# Reviewing nanobody mutations against a Paenibacillus DUF3168 protein

This site on a DUF3168 domain-containing protein from an unclassified Paenibacillus mixes aliphatic and aromatic side chains with charges and exposed loop backbone. A binder has to cover the greasy parts without leaving polar groups buried and unpaired. All structures and changes in binding described here are computed, not measured.

Target sequence: MANFEKALTQELKKVLPKVFPLIAPEGTPVPYIVYKSSYGDRDRVLEGYGQQREIDVTVHVVGGSYSDMKNYTNTMIDSLLLLEQSTMGTDLIPVQHVHYEQPEEHVDPITKENHCFTEFKIRI

Starting nanobody: QVQLVESGGGPVEAGGSLRLSCAASGRISSNLLIAWFRQAPGKEREFLSVLDWDNGMTSIADSVKGRFTMSRDPAKITVYLQMNGLKPEDTAVYYCAAKNPFWGVFKEGPKYFDDWGQGTQVTVSS

Co-folded model of the target and the binder:
């Protein structure tokens, strides 16, 4: 459980130092990353699946300028795509496949911060 | 738009355990975050933990990590806060709260949560 999300955090920290699961502390300055992962979802684990899992990961890049948000998002996508047929994190979790959907951009109506949200499927 | 009802509070001796429940109803979206906060007498509401309703992922505040855990039961549309090793300092009203907007604000402050329960009192005696 923590092993996958620990490794994911380690990979994302190569892009930006501020990386948080689900929610960031109040006052966190831009830019930062928030992510979620289906790794711990017991309802998605079927009896007999053994060692192979497909994990849904959503990564939110919260940037200062629009340009920075876009650049960090592209760097993050490239960084995660490089994990395919390789390993992630210091524990060297094997990664079979990485797929992502087209990123979606928006401006947070409360904070006015630029957000980009990218959905991945990572098979381990 | 989400209605929240906490239960399971009460008196408990120091070192004891307690499990709080938060039953949710109304518009339960896939992006819903449900959090636990507490408010001790004379203090501000303190963030404790958050759960992503869609996949059950949780994040726990450092101040209670190792003692508190959060979980859900999708069938009962309920989240839980398991509190172990309770101390008198844990005495507070415990609230659950929900954030209904998708990808908006990803920050812990109480002002970022839209729907609140009425709270349940936890009293830890020495």
């Amino acid at each position: 459980m923590a092993n996958f999300e620990k490794a994911l955090t380690q990979e994302l920290k190569k892009v930006l130092p501020k990386v948080f699961p689900l929610i960031a502390p109040e006052g966190t300055p831009v830019p930062y990353i928030v992510y979620k992962s289906s790794y711990g979802d017991r309802d998605r684990v079927l009896e007999g699946y053994g060692q192979q899992r497909e994990i849904d990961v959503t990564v939110h890049v919260v940037g200062g300028s629009y340009s920075d948000m876009k650049n960090y998002t592209n760097t993050m996508i490239d960084s995660l795509l490089l994990l395919e047929q390789s390993t992630m994190g210091t524990d060297l979790i094997p990664v079979q496949h990485v797929h992502y959907e087209q990123p979606e951009e928006h401006v947070d109506p409360i904070t006015k911060e630029n957000h980009c949200f990218t959905e991945f499927k990572i098979r381990i | 738009q989400v209605q929240l009802v906490e239960s399971g509070g009460g008196p408990v001796e120091a070192g004891g355990s307690l499990r709080l429940s938060c039953a949710a109803s109304g518009r339960i979206s896939s992006n819903l975050l449900i959090a636990w906060f507490r408010q001790a007498p004379g203090k501000e509401r303190e963030f404790l933990s958050v759960l992503d309703w869609d996949n059950g992922m949780t994040s726990i505040a450092d101040s209670v990590k190792g003692r508190f855990t959060m979980s859900r039961d999708p069938a009962k549309i309920t989240v839980y806060l398991q509190m172990n090793g309770l101390k008198p300092e844990d005495t507070a009203v415990y609230y659950c709260a929900a954030k209904n907007p998708f990808w908006g604000v990803f920050k812990e402050g109480p002002k970022y949560f839209d729907d609140w329960g009425q709270g349940t009192q936890v009293t830890v005696s020495s």

Numbering is sequential along each chain, with no antibody scheme applied. Mutations are always in the binder, and each variant is compared with the reference, the leading design at that point.

At the start, the binder's CDR2 lies against target L22 and the strand around K36. CDR3 reaches the target's A24 loop and the strand surface around V34 and H60, while framework F47 meets target I23.

## M57I

M57I is predicted to destabilize the complex greatly. In the reference, this CDR2 methionine touches target E5, P21, L22, Y35 and K36. The variant cannot be placed reliably, so its contacts are unknown, but a shorter, β-branched side chain may be unable to span those residues.

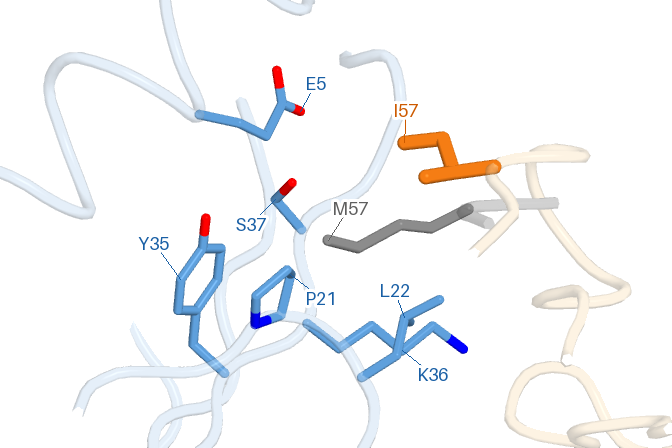
M57I near target P21, L22, Y35 and K36, with the old side chain gray, the new one orange and target residues blue. Here and below, any dashes link polar atoms that lie close in one sampled model; the description keeps to bonds found in a majority of the models.

## M57L+K107G

This pair ranks far worse, again without a dependable binding mode. Leucine puts another branched side chain at position 57. Glycine removes a CDR3 lysine that lies against target Y32, hydrogen-bonds to the T28 backbone and forms a salt bridge with target E113. Either loss could be responsible.

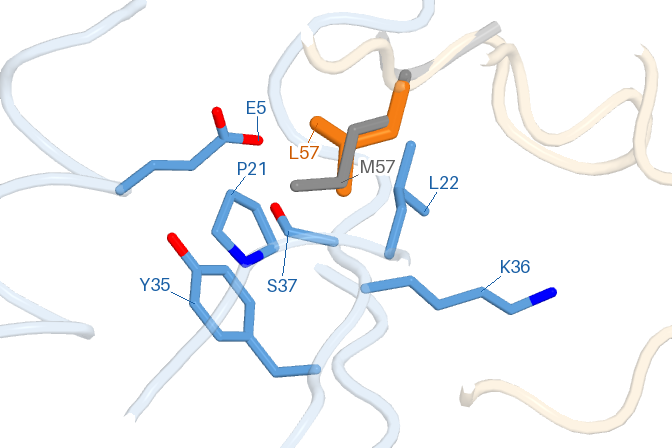
M57L, laid onto the earlier design's pose, near target P21, L22, Y35 and K36.

## F106L+K107F

F106L+K107F is inferior by the score. In CDR3, leucine keeps the phenylalanine's backbone hydrogen bond with target A24 and its contacts with V34 and H60, but misses H115. The new F107 rests against target A24, E26, T28 and Y32, yet cannot replace lysine's hydrogen bond or salt bridge. Gains elsewhere, including a salt bridge from binder D54 to target K36, apparently do not compensate.

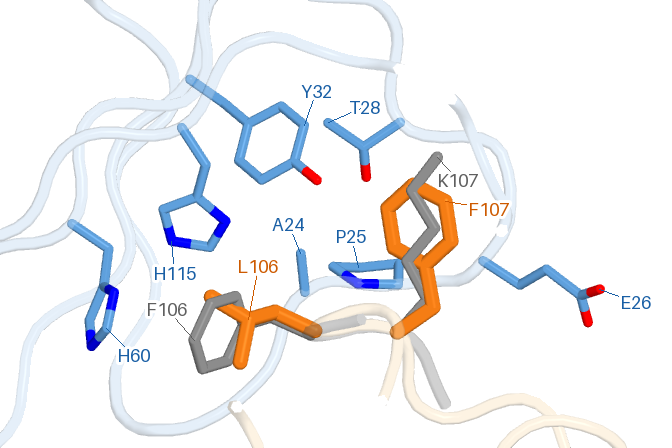
F106L+K107F among target A24, E26, T28, Y32, H60 and H115.

## E108M

With E108M, the design ranks worse. Both CDR3 side chains touch target I23, A24 and P25, and the backbone hydrogen bond with A24 survives, so the contacts do not explain the drop. Glutamate's charge may suit the surroundings better.

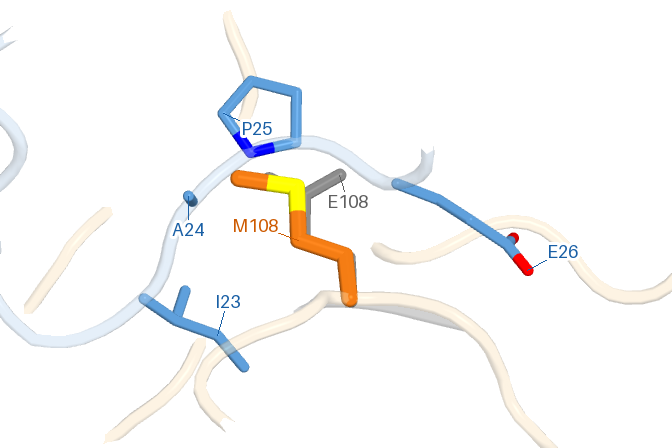
E108M beside target I23, A24, P25 and E26.

## D52L+G109M

A large destabilization is predicted for D52L+G109M. Leucine in CDR2 still touches target L22 and K36, but gives up aspartate's salt bridge with K36. In CDR3, methionine makes fuller contact with target E26 than glycine does. Removing the lysine's charge partner is a plausible cost, though so is losing glycine's backbone freedom.

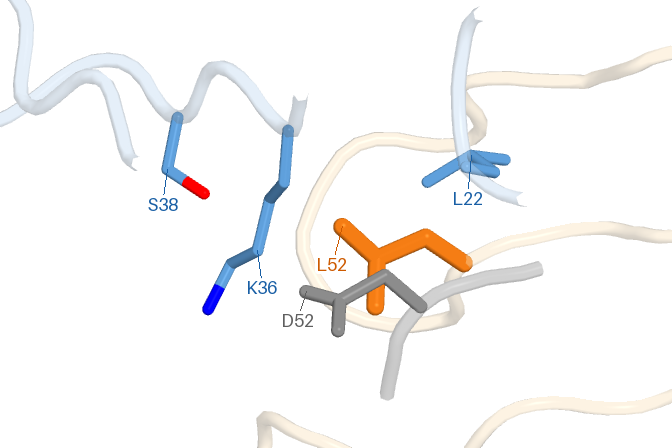
D52L beside target L22, K36 and S38.

## V105P

V105P is predicted to stabilize the complex and becomes the reference. The CDR3 valine hydrogen-bonds through its backbone to target D108. Proline has no amide hydrogen to donate and instead nestles against target D108 and I110, while binder F102 gains contact with target F117. The added packing, perhaps with a stiffer loop, seems to outweigh the lost bond.

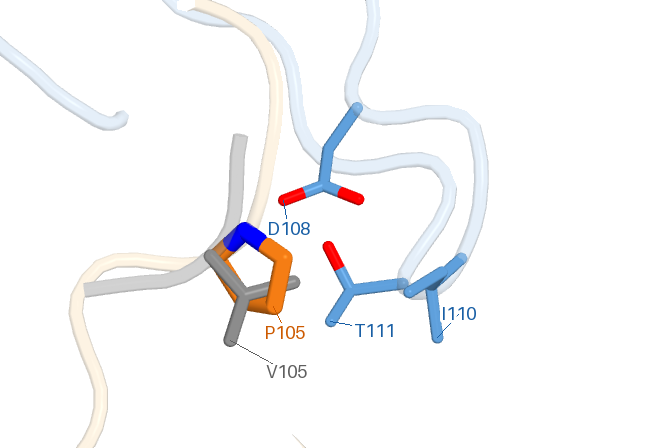
V105P next to target D108, I110 and T111.

## F113Y

The F113Y variant ranks worse than the new reference. This CDR3 phenylalanine sits against target I23, whereas tyrosine only grazes it. The added hydroxyl probably fits poorly in this hydrophobic contact.

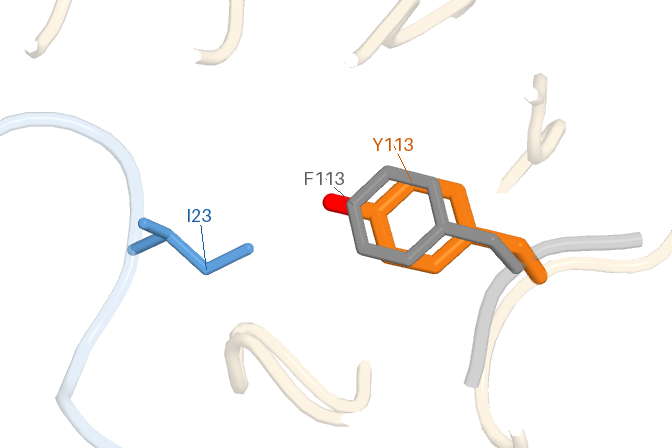
F113Y beside target I23.

## F106Y+Y112M

By the score, F106Y+Y112M is far inferior. Binder Y106 keeps the backbone bond with target A24 but loses phenylalanine's contacts with V34, H60 and H115. Further along CDR3, methionine touches target T111 where tyrosine touched I110, and binder P105 also loses target I110. The uncovered strand surface is a likely cost, though the two mutations cannot be separated.

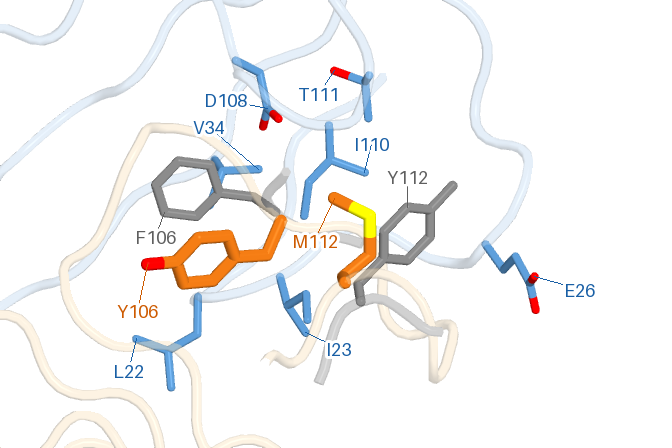
F106Y+Y112M with target I23, V34, D108, I110 and T111.

## F106V+F113T

Together, these mutations rank far worse, and the model settles on no credible complex. Both swap a CDR3 ring for a small β-branched side chain, which may weaken the hold on target V34 and H60 and on I23 at once.

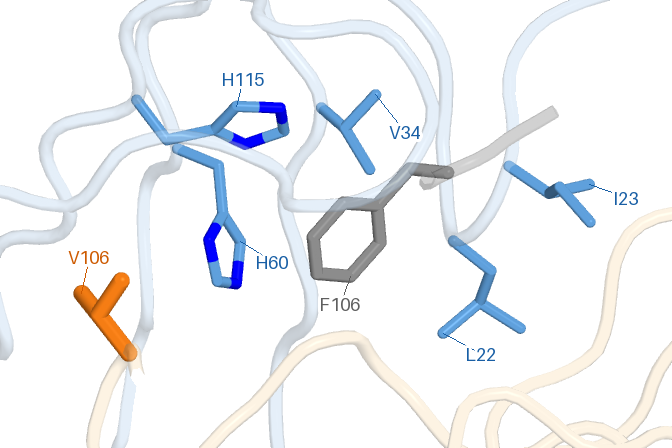
F106V, laid onto the earlier design's pose, near target V34, H60 and H115.

## P105I+F113Y

P105I+F113Y is predicted to destabilize the complex sharply. Isoleucine restores the backbone bond to target D108 and keeps contact with I110, while tyrosine again only skims target I23. Binder F47, F102 and K107 lose target I23, F117 and Y32, respectively. The drop exceeds that of F113Y alone, suggesting that replacing proline adds to the damage.

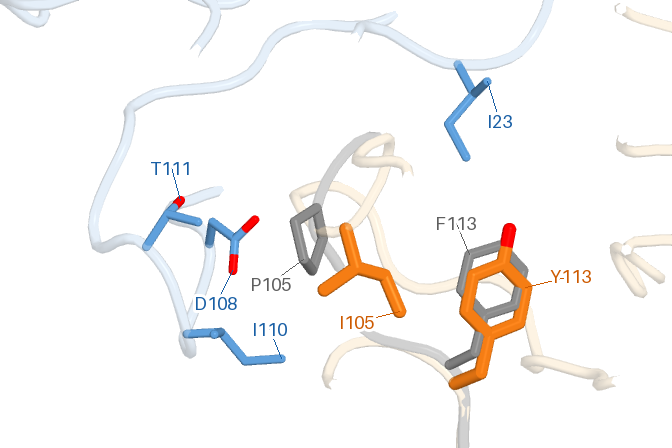
P105I+F113Y near target I23, D108, I110 and T111.

## G104F+P110R

This variant is much inferior by the score. In CDR3, glycine brushes target D108 and H115, and phenylalanine merely brushes H60 and D108. Arginine finds no lasting partner where proline lightly touched target E26. Binder F102 and P105 also lose their target contacts, so replacing residues that shape the backbone may have distorted the loop.

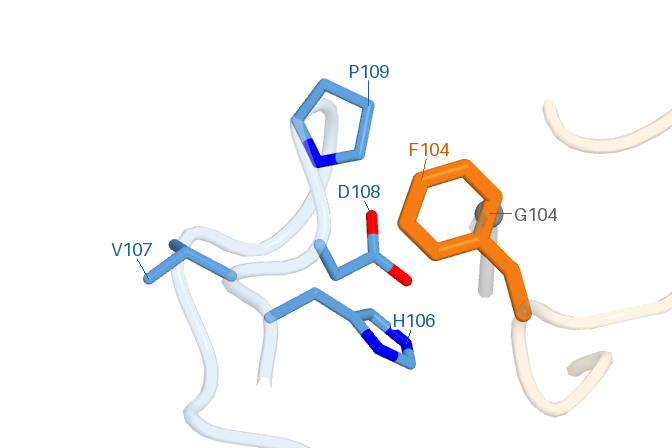
G104F near target H106, V107, D108 and P109.

## D54Y+P105H

D54Y+P105H ranks far worse and yields no trustworthy placement. CDR2 loses an aspartate at the edge of target K36, and CDR3 loses the proline against target D108 and I110. Lost charge, added bulk or a looser loop could each contribute.

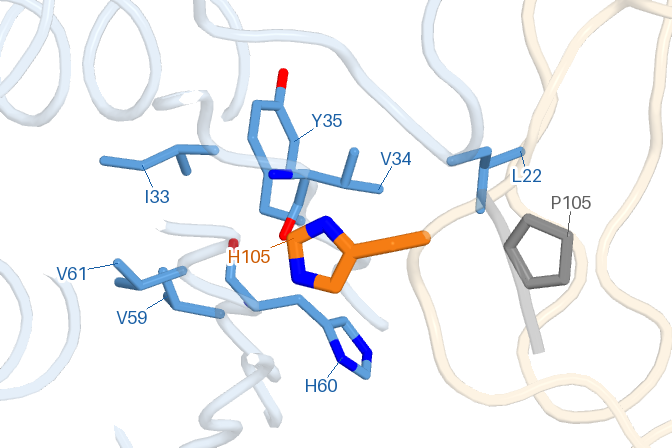
P105H, laid onto the earlier design's pose, with target L22, V34, Y35 and H60.

## W103K+F106P

W103K+F106P is superior by the score and becomes the reference. In CDR3, tryptophan's contact with target H106 gives way to a lysine that only grazes target D108. Binder P106 keeps the backbone bond with target A24 and the contacts with V34 and H60, exchanging H115 for Y32 and V62.

The neighbors adjust too. Binder G104 gains a backbone hydrogen bond to target D108, and P105 leaves target D108 and I110 for T111. Binder K107 loses its salt bridge but settles against target E26 and T28. Consecutive prolines may hold the loop in a well-fitting shape, although neither mutation is tested alone.

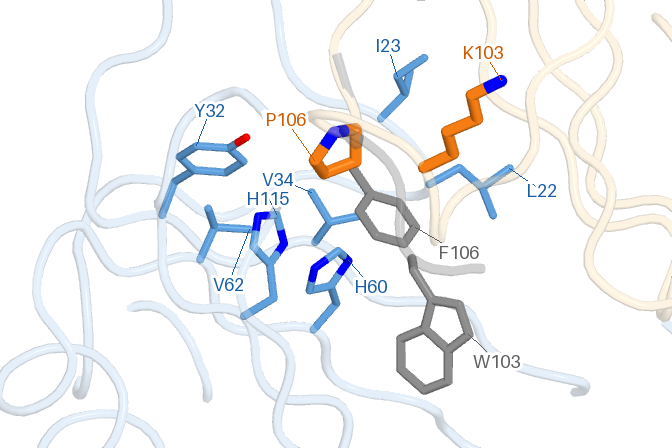
W103K+F106P with target Y32, V34, H60, V62 and H115.

## P105V+E108A

The prediction for P105V+E108A is a less stable complex. Valine moves from proline's place at target T111 onto V34, H60, V62 and H115, and its backbone bonds to target D108. Meanwhile, binder P106 loses target Y32 and V34, and G104 loses its hydrogen bond. Alanine keeps glutamate's backbone bond with target A24 but not the packing against it. CDR3 appears to slip into a less favorable register.

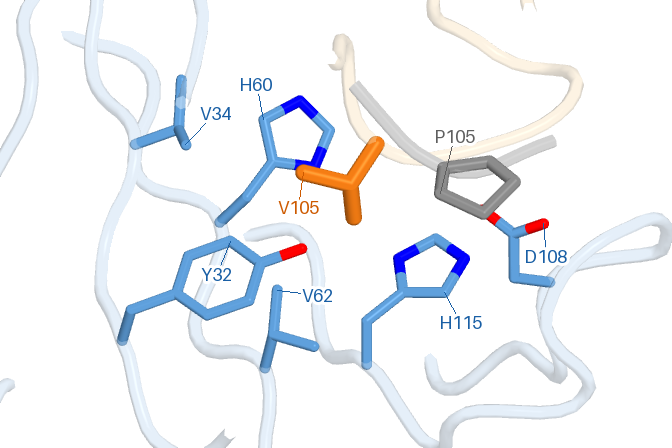
P105V, with the old binder laid onto the new pose, near target V34, H60, V62, D108 and H115.

## N55Y+S59G

N55Y+S59G ranks about the same, so the reference stays. The CDR2 asparagine hydrogen-bonds to the target's S37 backbone and touches S38 and D41. Tyrosine drops that bond and spreads over target K36, S37, S38, R44 and D56. Position 59, also in CDR2, is marginal to target L22 as either serine or glycine. Broader contact may offset the lost bond.

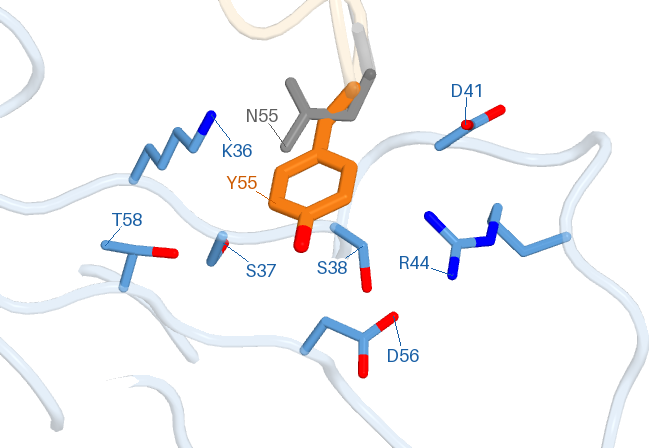
N55Y among target K36, S37, S38, D41, R44 and D56.

## The resulting design

The best design carries W103K+V105P+F106P. It ranks far better than the start, and its interface is predicted with confidence.

Final sequence: QVQLVESGGGPVEAGGSLRLSCAASGRISSNLLIAWFRQAPGKEREFLSVLDWDNGMTSIADSVKGRFTMSRDPAKITVYLQMNGLKPEDTAVYYCAAKNPFKGPPKEGPKYFDDWGQGTQVTVSS

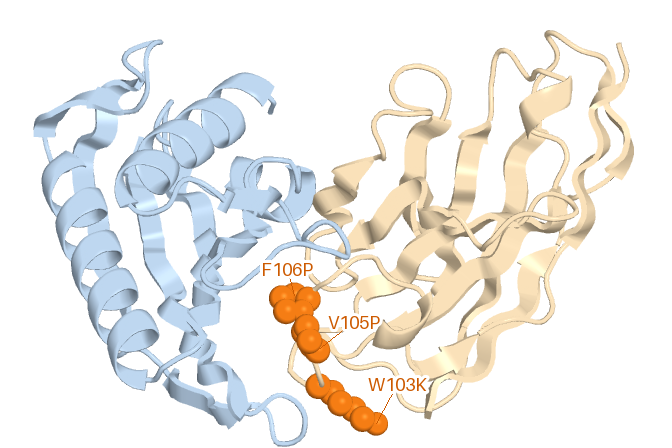
The whole final complex, with the target pale blue, the binder pale orange and side chains that differ from the start as orange spheres.

## What the target wants

The predictions favor a constrained CDR3, with binder P105 beside target T111 and P106 covering target Y32, V34, H60 and V62. Binder G104 supplies a backbone bond to target D108, and binder residues 106 and 108 supply backbone bonds to target A24. Lysine at binder 107 suits the target's T28 loop, and glutamate is preferred to methionine at binder 108.

Target L22 and I23 call for hydrophobic cover from binder F47, V50, M57 and F113. The modelled charge pairs are binder D52 with target K36 and binder D54 with target R44. Binder positions 55 and 59 appear more tolerant.

The clearest things to avoid are isoleucine at binder 57 and tyrosine at binder 113. On the weaker evidence of paired mutations, the predictions also disfavor leucine at 57, leucine, valine or tyrosine at 106, removing the charge at 52 or 107, and replacing CDR3's glycines or prolines with bulkier side chains.